A phenylalanine at the very end of the chain, the last of three in a row, marked this site on an NlpC/P60 domain-containing protein from the bacterial candidate phyla. Around it lay hydrophobic loop residues and a few charged side chains on helices. The binder was a helical miniprotein of 65 residues. Every structure and every judgement of binding here came from computation, and none was measured.

The target sequence: MRKTVYFLLIFLFIFSGCVSPQKRGISNVRKGIVSDAKKYIGVKYKYGGTDPNGFDCSGFVQFVYRKNGIIIPRTVSEMEKVAVRVKNPKIGDIVTFSDPLHVGILIGGNKFIHSSSSRGVVIDKLSEKWYKNKIRGYFTFFF

The starting binder: DEERERLLEAERERMLRRLRRMKRAGASRDELFFFVQRALTYFYERASDEFTRRAYRRAVRVARA

The predicted pose of the binder on its target:
């Protein structure tokens, strides 16, 4: 009984002291964005959609960022205005396209993940003819 | 409503002043980034989308200056 009570008290104090929140570095946030984005592959496209019942292109990006604690604008045009344009993006950064205005999340290896109007959430290659010639820019919310 | 808007503007200016102070003190890029994200979460919960977007642009400008 005495050892059990002492163990429980020590356990409670140690456990309480060990519950300090771990700080996430930006690199880990970027990895979390990529990992979380992939979990929604196959979710249908929905105009105006912002949750797993269906996403539009910017609603998907905003949702994934929000799951990782990052607030970003709702629309592609506003994302481009708030984010910083970069030549050499990193994973988790965004890519935007014209005709129609569209956005995806860069996941490395010449690839991006996005909510396609015809295929829902999928991975595509930046080098594909349809996408390559329509890139508006690369942008980061990580400064 | 006018009072609420003045309070939000004051909070935004306090955030920007603290951000500048953190920069002068040599805060890391990660520290600046996560401070800004906490402040934006406050505004996201209490302010219009337009107010929050403007606060974000100003914070990014200050942090990257």
């Amino acid at each position: 009984m005495r050892k059990t009570v002492y163990f429980l008290l020590i356990f409670l104090f140690i456990f309480s002291g060990c519950v300090s929140p771990q700080k996430r570095g930006i690199s880990n946030v970027r990895k979390g964005i990529v990992s979380d984005a992939k979990k929604y592959i196959g979710v249908k496209y929905k105009y105006g959609g912002t949750d797993p019942n269906g996403f539009d292109c910017s609603g998907f990006v905003q949702f994934v960022y929000r799951k990782n604690g990052i607030i970003i604008p709702r629309t592609v045009s506003e994302m481009e205005k708030v984010a910083v344009r970069v030549k050499n993006p990193k994973i988790g950064d965004i890519v935007t396209f014209s005709d129609p205005l569209h956005v995806g999340i860069l996941i490395g290896g010449n690839k991006f993940i996005h909510s396609s109007s015809s295929r829902g959430v999928v991975i595509d290659k930046l080098s594909e003819k349809w996408y390559k010639n329509k890139i508006r820019g690369y942008f980061t919310f990580f400064f | 409503d006018e009072e609420r808007e003045r309070l939000l503007e004051a909070e935004r200016e306090r955030m920007l002043r603290r951000l500048r102070r953190m920069k002068r003190a040599g805060a890391s890029r990660d520290e600046l980034f996560f401070f800004v994200q906490r402040a934006l979460t406050y505004f996201y919960e209490r302010a219009s989308d337009e107010f929050t977007r403007r606060a974000y642009r100003r914070a990014v400008r200050v942090a990257r200056a």

In the starting model, the binder's second helix laid F33 against target I26, I70, F142 and F143, while its third helix reached target E78, V82 and V84. Each mutant was built on the best design so far, the template, and compared with it. In what follows, replaced residues are the binder's, and the partners they touched are the target's.

The first replacement was T41R, at a second-helix threonine that only grazed I71. When it was introduced, predicted binding was essentially unchanged. The arginine donated a hydrogen bond to the backbone of G69 and the binder shifted, with no net benefit, so the template stayed.

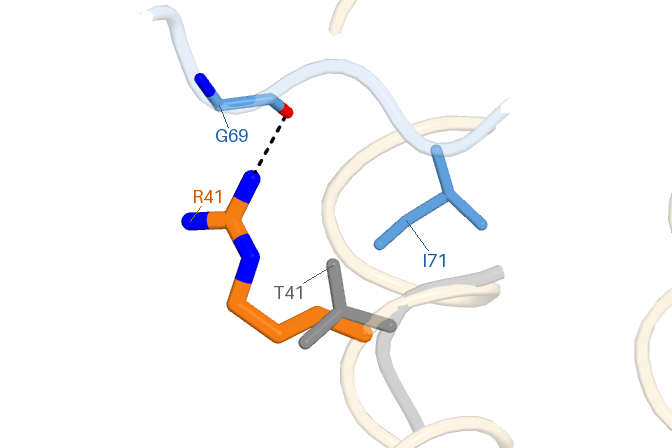
T41R beside target G69 and I71, with the old side chain in gray, the new one in orange and target residues in blue. These views use one predicted model apiece and draw its polar contacts as dashes; the description keeps to bonds found in a majority of the models.

L32F and F33L came together on the second helix, where L32 brushed F143 and F33 sat among I26, I70, F142 and F143. This mutant's predicted affinity sank far below the template's. No reliable docking emerged. A leucine may have been too small for the space F33 filled, though the added bulk at 32 could also have been responsible.

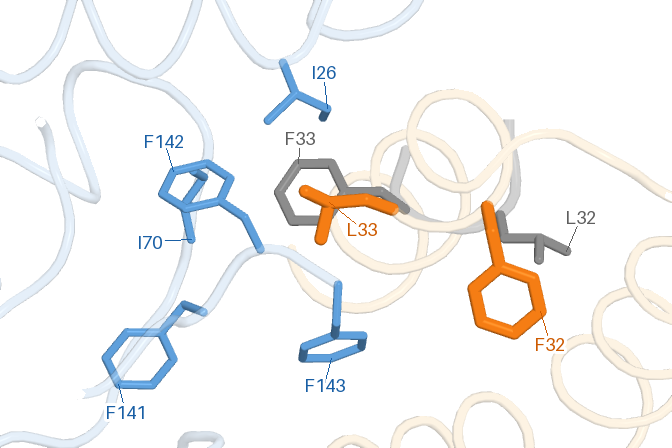
F33L and L32F with target I26, I70 and F141 to F143.

Next came Y44F, which took the hydroxyl off a second-helix tyrosine resting on I71. Computed affinity was maintained, and the template was kept. The pose shifted but the phenylalanine still lay on I71, suggesting that the ring was enough at this stage.

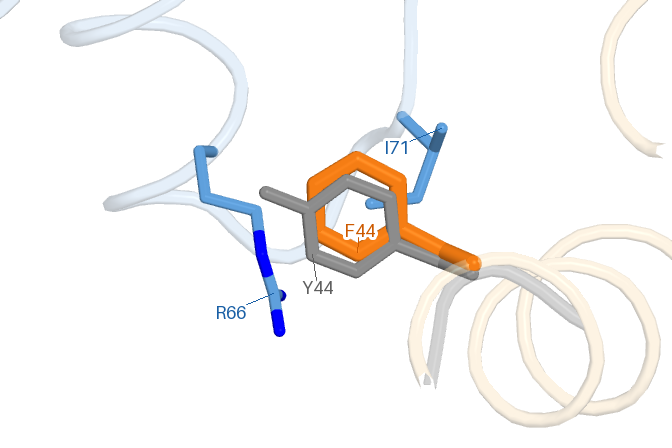
Y44F with target R66 and I71, the old binder superposed on the new pose.

F33I was paired with A63G, at a third-helix alanine touching F143. Carrying both, the binder was predicted to bind far worse and had no convincing pose. Each replacement removed nonpolar surface near F143, and glycine also tends to loosen a helix, so either could have hurt.

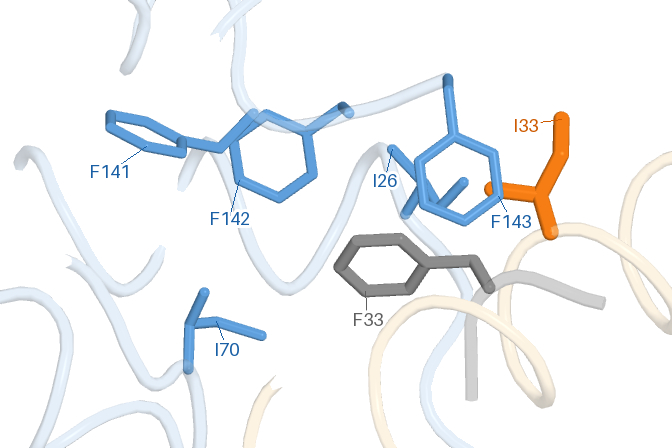
F33I with target I26, I70 and F141 to F143, the mutant superposed on the template's pose.

T52F and A63L enlarged two third-helix residues, a threonine with no steady partner and the alanine against F143. The pair seemed highly favorable to predicted binding, and this mutant became the template. F52 covered I71 and P73, and L63 met F143. The binder resettled, losing the contacts of its F33, V36 and R64 with F143. In exchange, its Y44 hydrogen-bonded to Q62, its E45 formed a salt bridge with R66, and its Y56 hydrogen-bonded to the backbone of I71. Burying more hydrophobic surface probably helped, but the two replacements could not be credited separately.

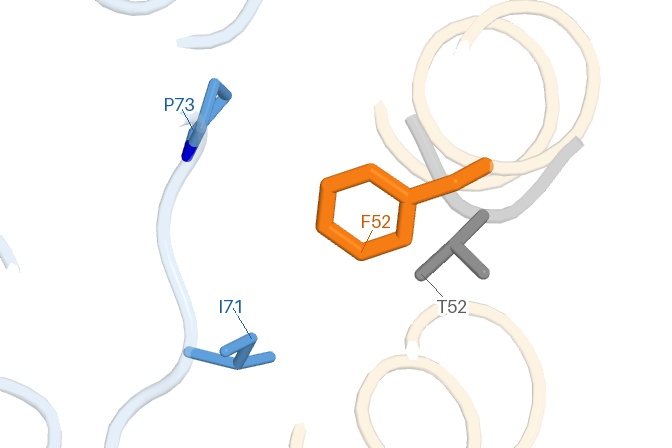
T52F with target I71 and P73.

Y44W and Y56I then altered both of those tyrosines. Y44 bonded to Q62 and leaned on I71, while Y56, on the third helix, bonded to the I71 backbone and touched V82 and F141. With these two, expected affinity fell steeply, and the model found no dependable placement. Neither new side chain could be expected to reproduce a tyrosine's reach and hydroxyl.

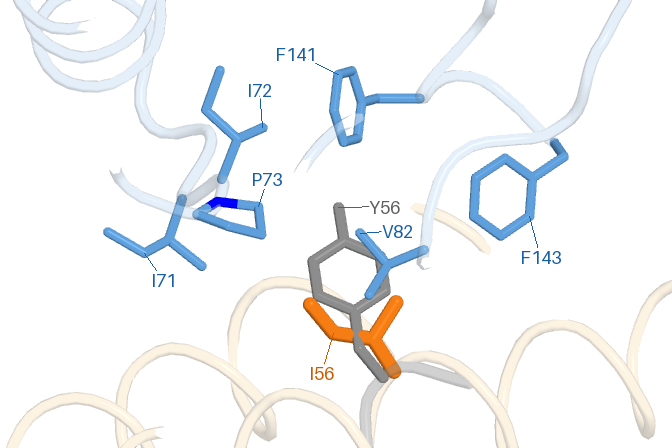
Y56I with target I71 to P73, V82, F141 and F143, the mutant superposed on the template's pose.

F33I returned alongside V60L, with F33 now against I26, I70 and F142, and the third-helix V60 against F143. When they entered the template, modelled binding was greatly weakened. I33 kept I26 and F142 but no longer reached I70, while L60 stayed on F143. New contacts from binder F34 to I26 and binder R64 to F143 did not compensate. The missing ring was a plausible cause, as was crowding at 60.

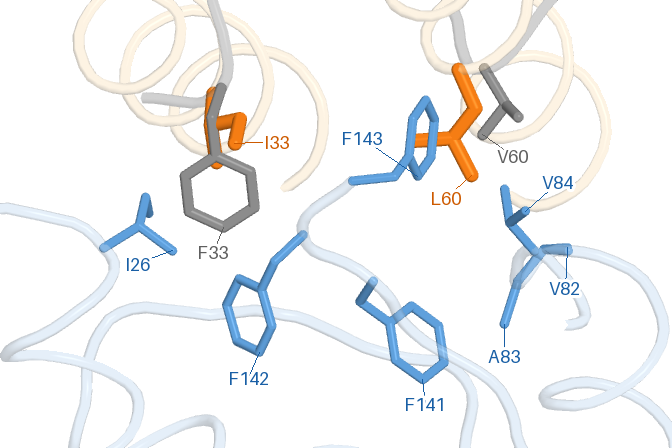
F33I and V60L with target I26, V82 to V84 and F141 to F143.

Q37M replaced a second-helix glutamine that lay on I70 and hydrogen-bonded to the I71 backbone. The mutant's predicted affinity rose above the template's, and it was carried forward. Methionine gave up the hydrogen bond but touched both I70 and F143. Binder F33 regained F143, Y56 settled onto I71, and D49 came near the like-charged E78. In such oily surroundings, a flexible nonpolar chain was apparently worth more than the amide.

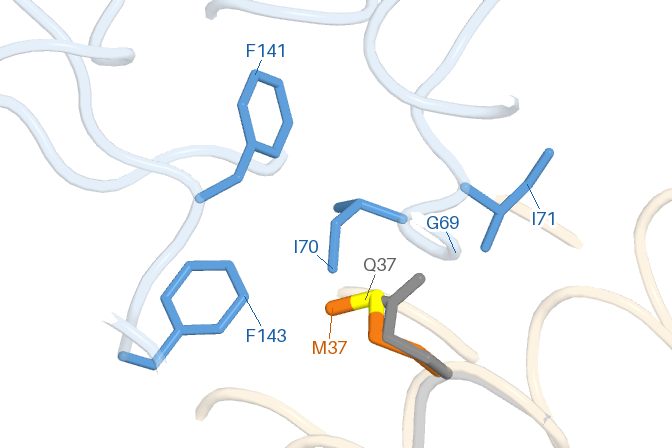
Q37M with target G69 to I71, F141 and F143, the old binder superposed on the new pose.

F33M, F35I, F52H and L63I followed as a group. F35 had no steady partner, but F33 sat in its hydrophobic cluster, F52 covered I71, I72 and P73, and L63 touched F143. Computed affinity worsened sharply, and no trustworthy complex formed. With several nonpolar contacts disturbed at once, no single culprit stood out.

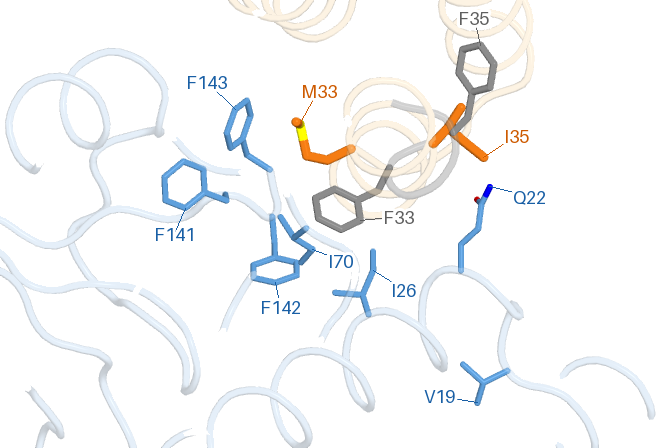
F33M and F35I with target V19, Q22, I26, I70 and F141 to F143.

T41R was tried alone again, the threonine now resting firmly on I71. Carrying it, the binder was predicted to bind far worse than the template. The arginine kept I71 but lay close to R66, without its earlier bond to G69. Charge repulsion in the resettled pose probably explained why a once harmless replacement had become costly.

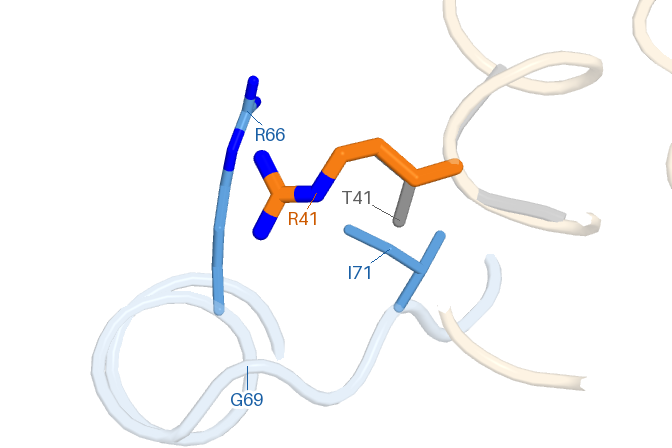
T41R with target R66, G69 and I71.

The next mutant combined R18E, D49R, R53V and V60G. R18, on the first helix, had no steady contact. On the third, D49 sat near E78, R53 formed a salt bridge with E78 and touched V82, and V60 lay on F143. The set appeared favorable to predicted binding and became the template. R49 took over the salt bridge, V53 rested against E78, G60 only skimmed F143, and E18 stayed out of contact. Binder Y56 gained P73 and R64 regained F143, while F33 and Y56 let go of F143. Turning a repulsion into an attraction at 49 was an appealing explanation, although no mutant isolated it.

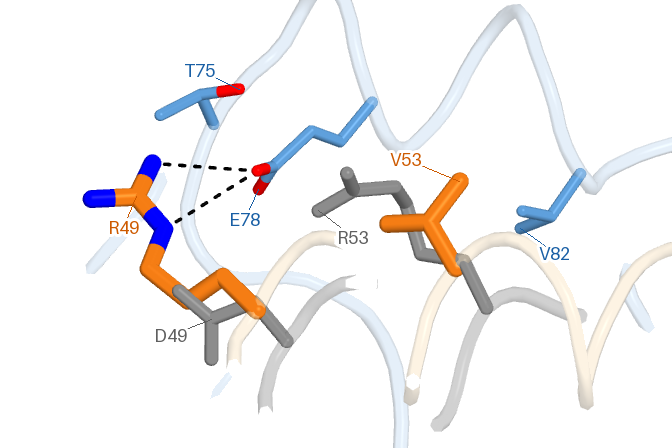
R53V and D49R with target T75, E78 and V82.

R29Y, D30E, E45F and L63E were introduced together. On the second helix, R29 hydrogen-bonded to the F142 backbone, D30 touched I26 and E45 paired with R66, while L63 lay on F143. With this set, expected affinity dropped a long way and the docking became uncertain. Losing the salt bridge and putting a carboxylate beside an aromatic ring were both likely liabilities.

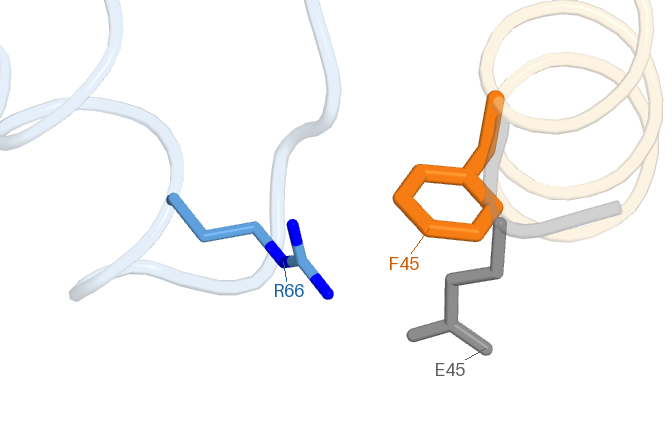
E45F with target R66, the mutant superposed on the template's pose.

T41R and Y44F were then combined, where T41 grazed R66 and I71, and Y44 bonded to Q62 and lay on I71. When both were introduced, predicted binding was weakened. R41 was again near R66, though this time it also bonded to the G69 backbone, which may have softened the penalty. F44 kept I71 but could not bond to Q62, an interaction absent when Y44F was first tried. Binder Y56 also lost its packing on I71, and R64 left F143.

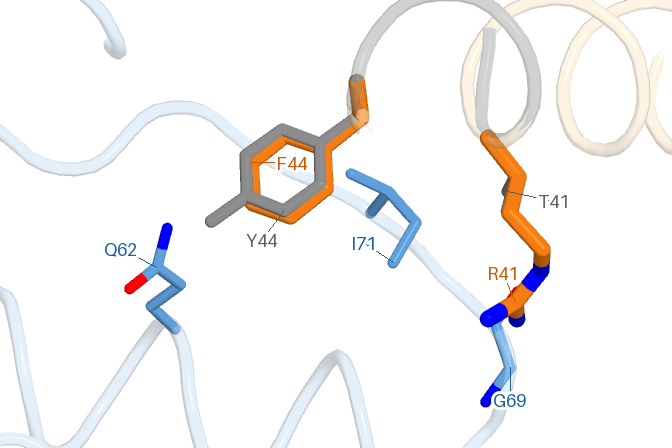
Y44F and T41R with target Q62, G69 and I71, the old binder superposed on the new pose.

R29N and Y44M changed the residues that hydrogen-bonded to the F142 backbone and to Q62. This mutant's computed affinity sank far below the template's. The short asparagine found no steady partner, methionine retained only I71, and the binder moved, bringing its R49 against R74. The loss of polar anchors at both ends of the second helix may have let it slide.

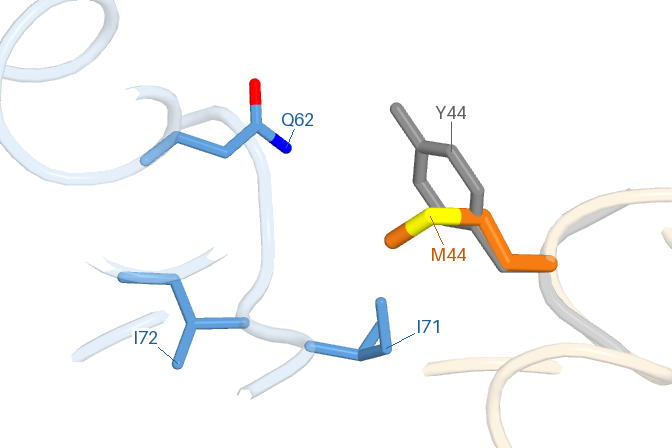
Y44M with target Q62, I71 and I72, the old binder superposed on the new pose.

Then came R29K and L40F, at the arginine bonded to F142 and a second-helix leucine that brushed I71. Predicted affinity worsened greatly. Lysine kept the charge but lost the bond, merely grazing F143, and F40 gained no better hold on I71. Binder V53 picked up V82, but F52 lost I72 and Y56 lost its packing on I71 and P73. Either the missing guanidinium or the bulkier ring could have loosened the fit.

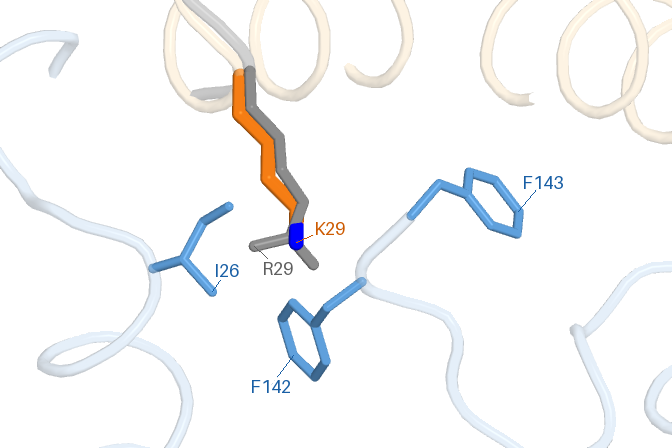
R29K with target I26, F142 and F143, the old binder superposed on the new pose.

Y44V and Y56M revisited the tyrosines, Y44 on Q62 and I71, and Y56 bonded to the I71 backbone amid I71, P73 and V82. Carrying these, the binder was expected to bind far worse, and it could not be placed with confidence. Both rings and both hydroxyls were gone, so packing and hydrogen bonding probably suffered together.

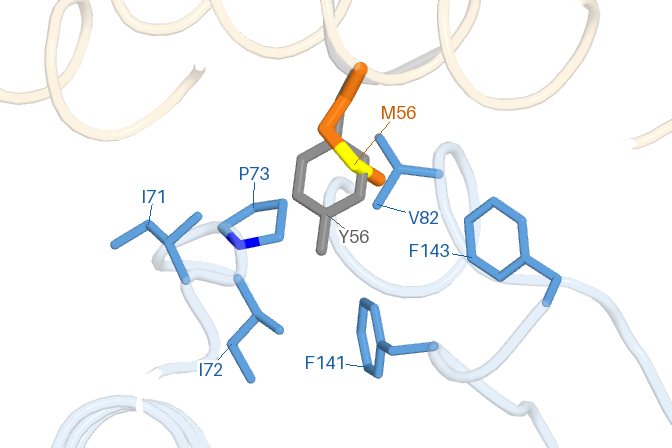
Y56M with target I71 to P73, V82, F141 and F143, the mutant superposed on the template's pose.

E45D, F52M, G60A and L63Q altered the partner of R66, the ring over I71 to P73, and the glycine and leucine beside F143. The combination seemed strongly unfavorable to predicted binding, leaving no credible pose. A shorter acid, a lost ring and a polar group next to F143 could each have contributed.

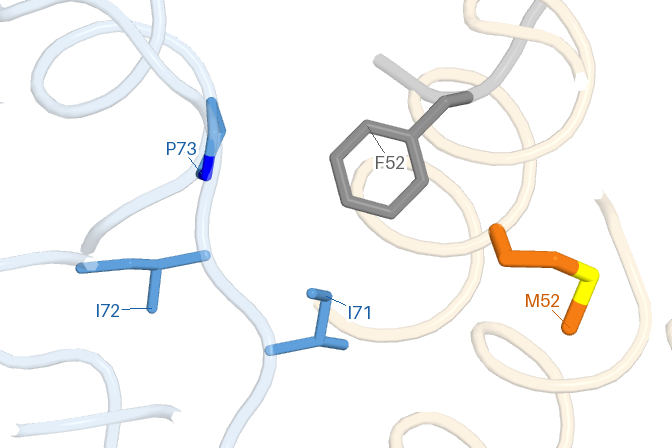
F52M with target I71 to P73, the mutant superposed on the template's pose.

R29V, T41F, E45L and F52L replaced the arginine bonded to F142, the threonine near R66 and I71, the glutamate paired with R66, and the ring over I71 to P73. With all four, expected affinity fell heavily, and no settled complex was found. Nonpolar side chains could not supply the hydrogen bond or the salt bridge, which may have been part of the reason.

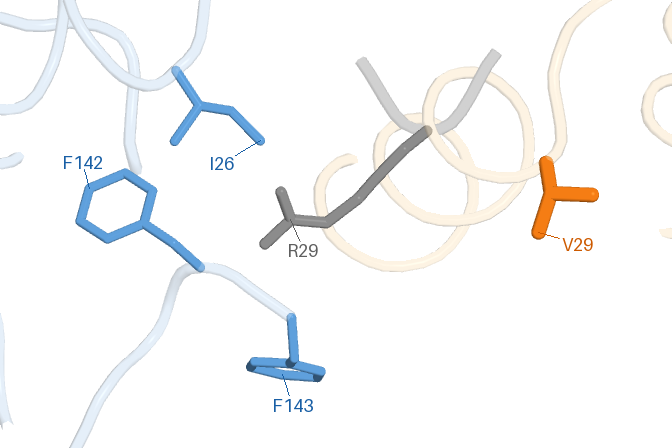
R29V with target I26, F142 and F143, the mutant superposed on the template's pose.

D30T, L40I, F52M and Y56F changed the aspartate on I26, the leucine brushing I71, and the two third-helix rings on the I71 to P73 loop. When they were introduced, modelled binding was much weakened, with no reliable pose. Y56F removed the hydroxyl available to the I71 backbone and F52M removed a ring, but their effects could not be separated from the others.

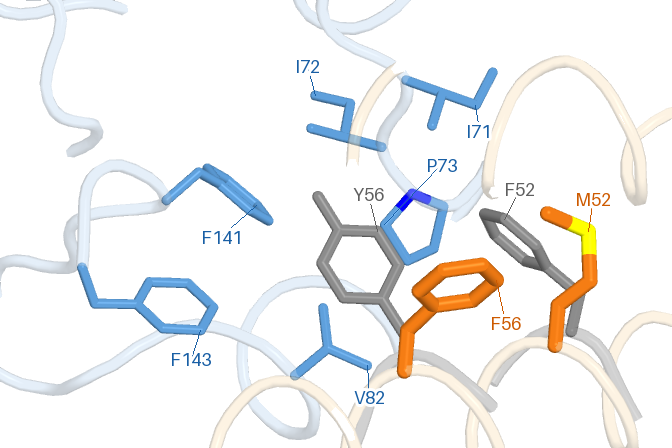
Y56F and F52M with target I71 to P73, V82, F141 and F143, the mutant superposed on the template's pose.

The best design overall was therefore the template carrying R18E, Q37M, D49R, T52F, R53V, V60G and A63L. It was predicted to bind far better than the start, with a confidently modelled interface.

Its sequence: DEERERLLEAERERMLRELRRMKRAGASRDELFFFVMRALTYFYERASREFFVRAYRRAGRVLRA

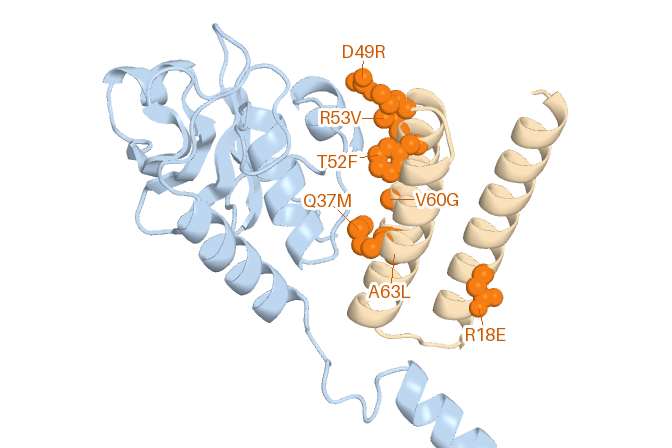
The final complex, with the target in pale blue, the binder in pale orange and side chains that differ from the start as orange spheres.

The predictions favored a binder that covered the target's hydrophobic loops with large side chains. That meant phenylalanine at 33 against I26, I70 and F142, methionine at 37 on I70, phenylalanine at 52 over I71 to P73, and leucine at 63 on F143. They also favored well-placed polar groups: tyrosines at 44 and 56 for Q62 and the I71 backbone, arginine at 29 for the F142 backbone, glutamate at 45 opposite R66, and arginine at 49 opposite E78. Most of these preferences were inferred from grouped replacements, and only the gain from methionine at 37 was isolated. The things to avoid were a positive charge at 41 once the pose brought it near R66, loss of the rings at 33, 52 or 56, polar residues at 63, and replacements that stripped away the hydrogen bonds and salt bridges around the hydrophobic patch.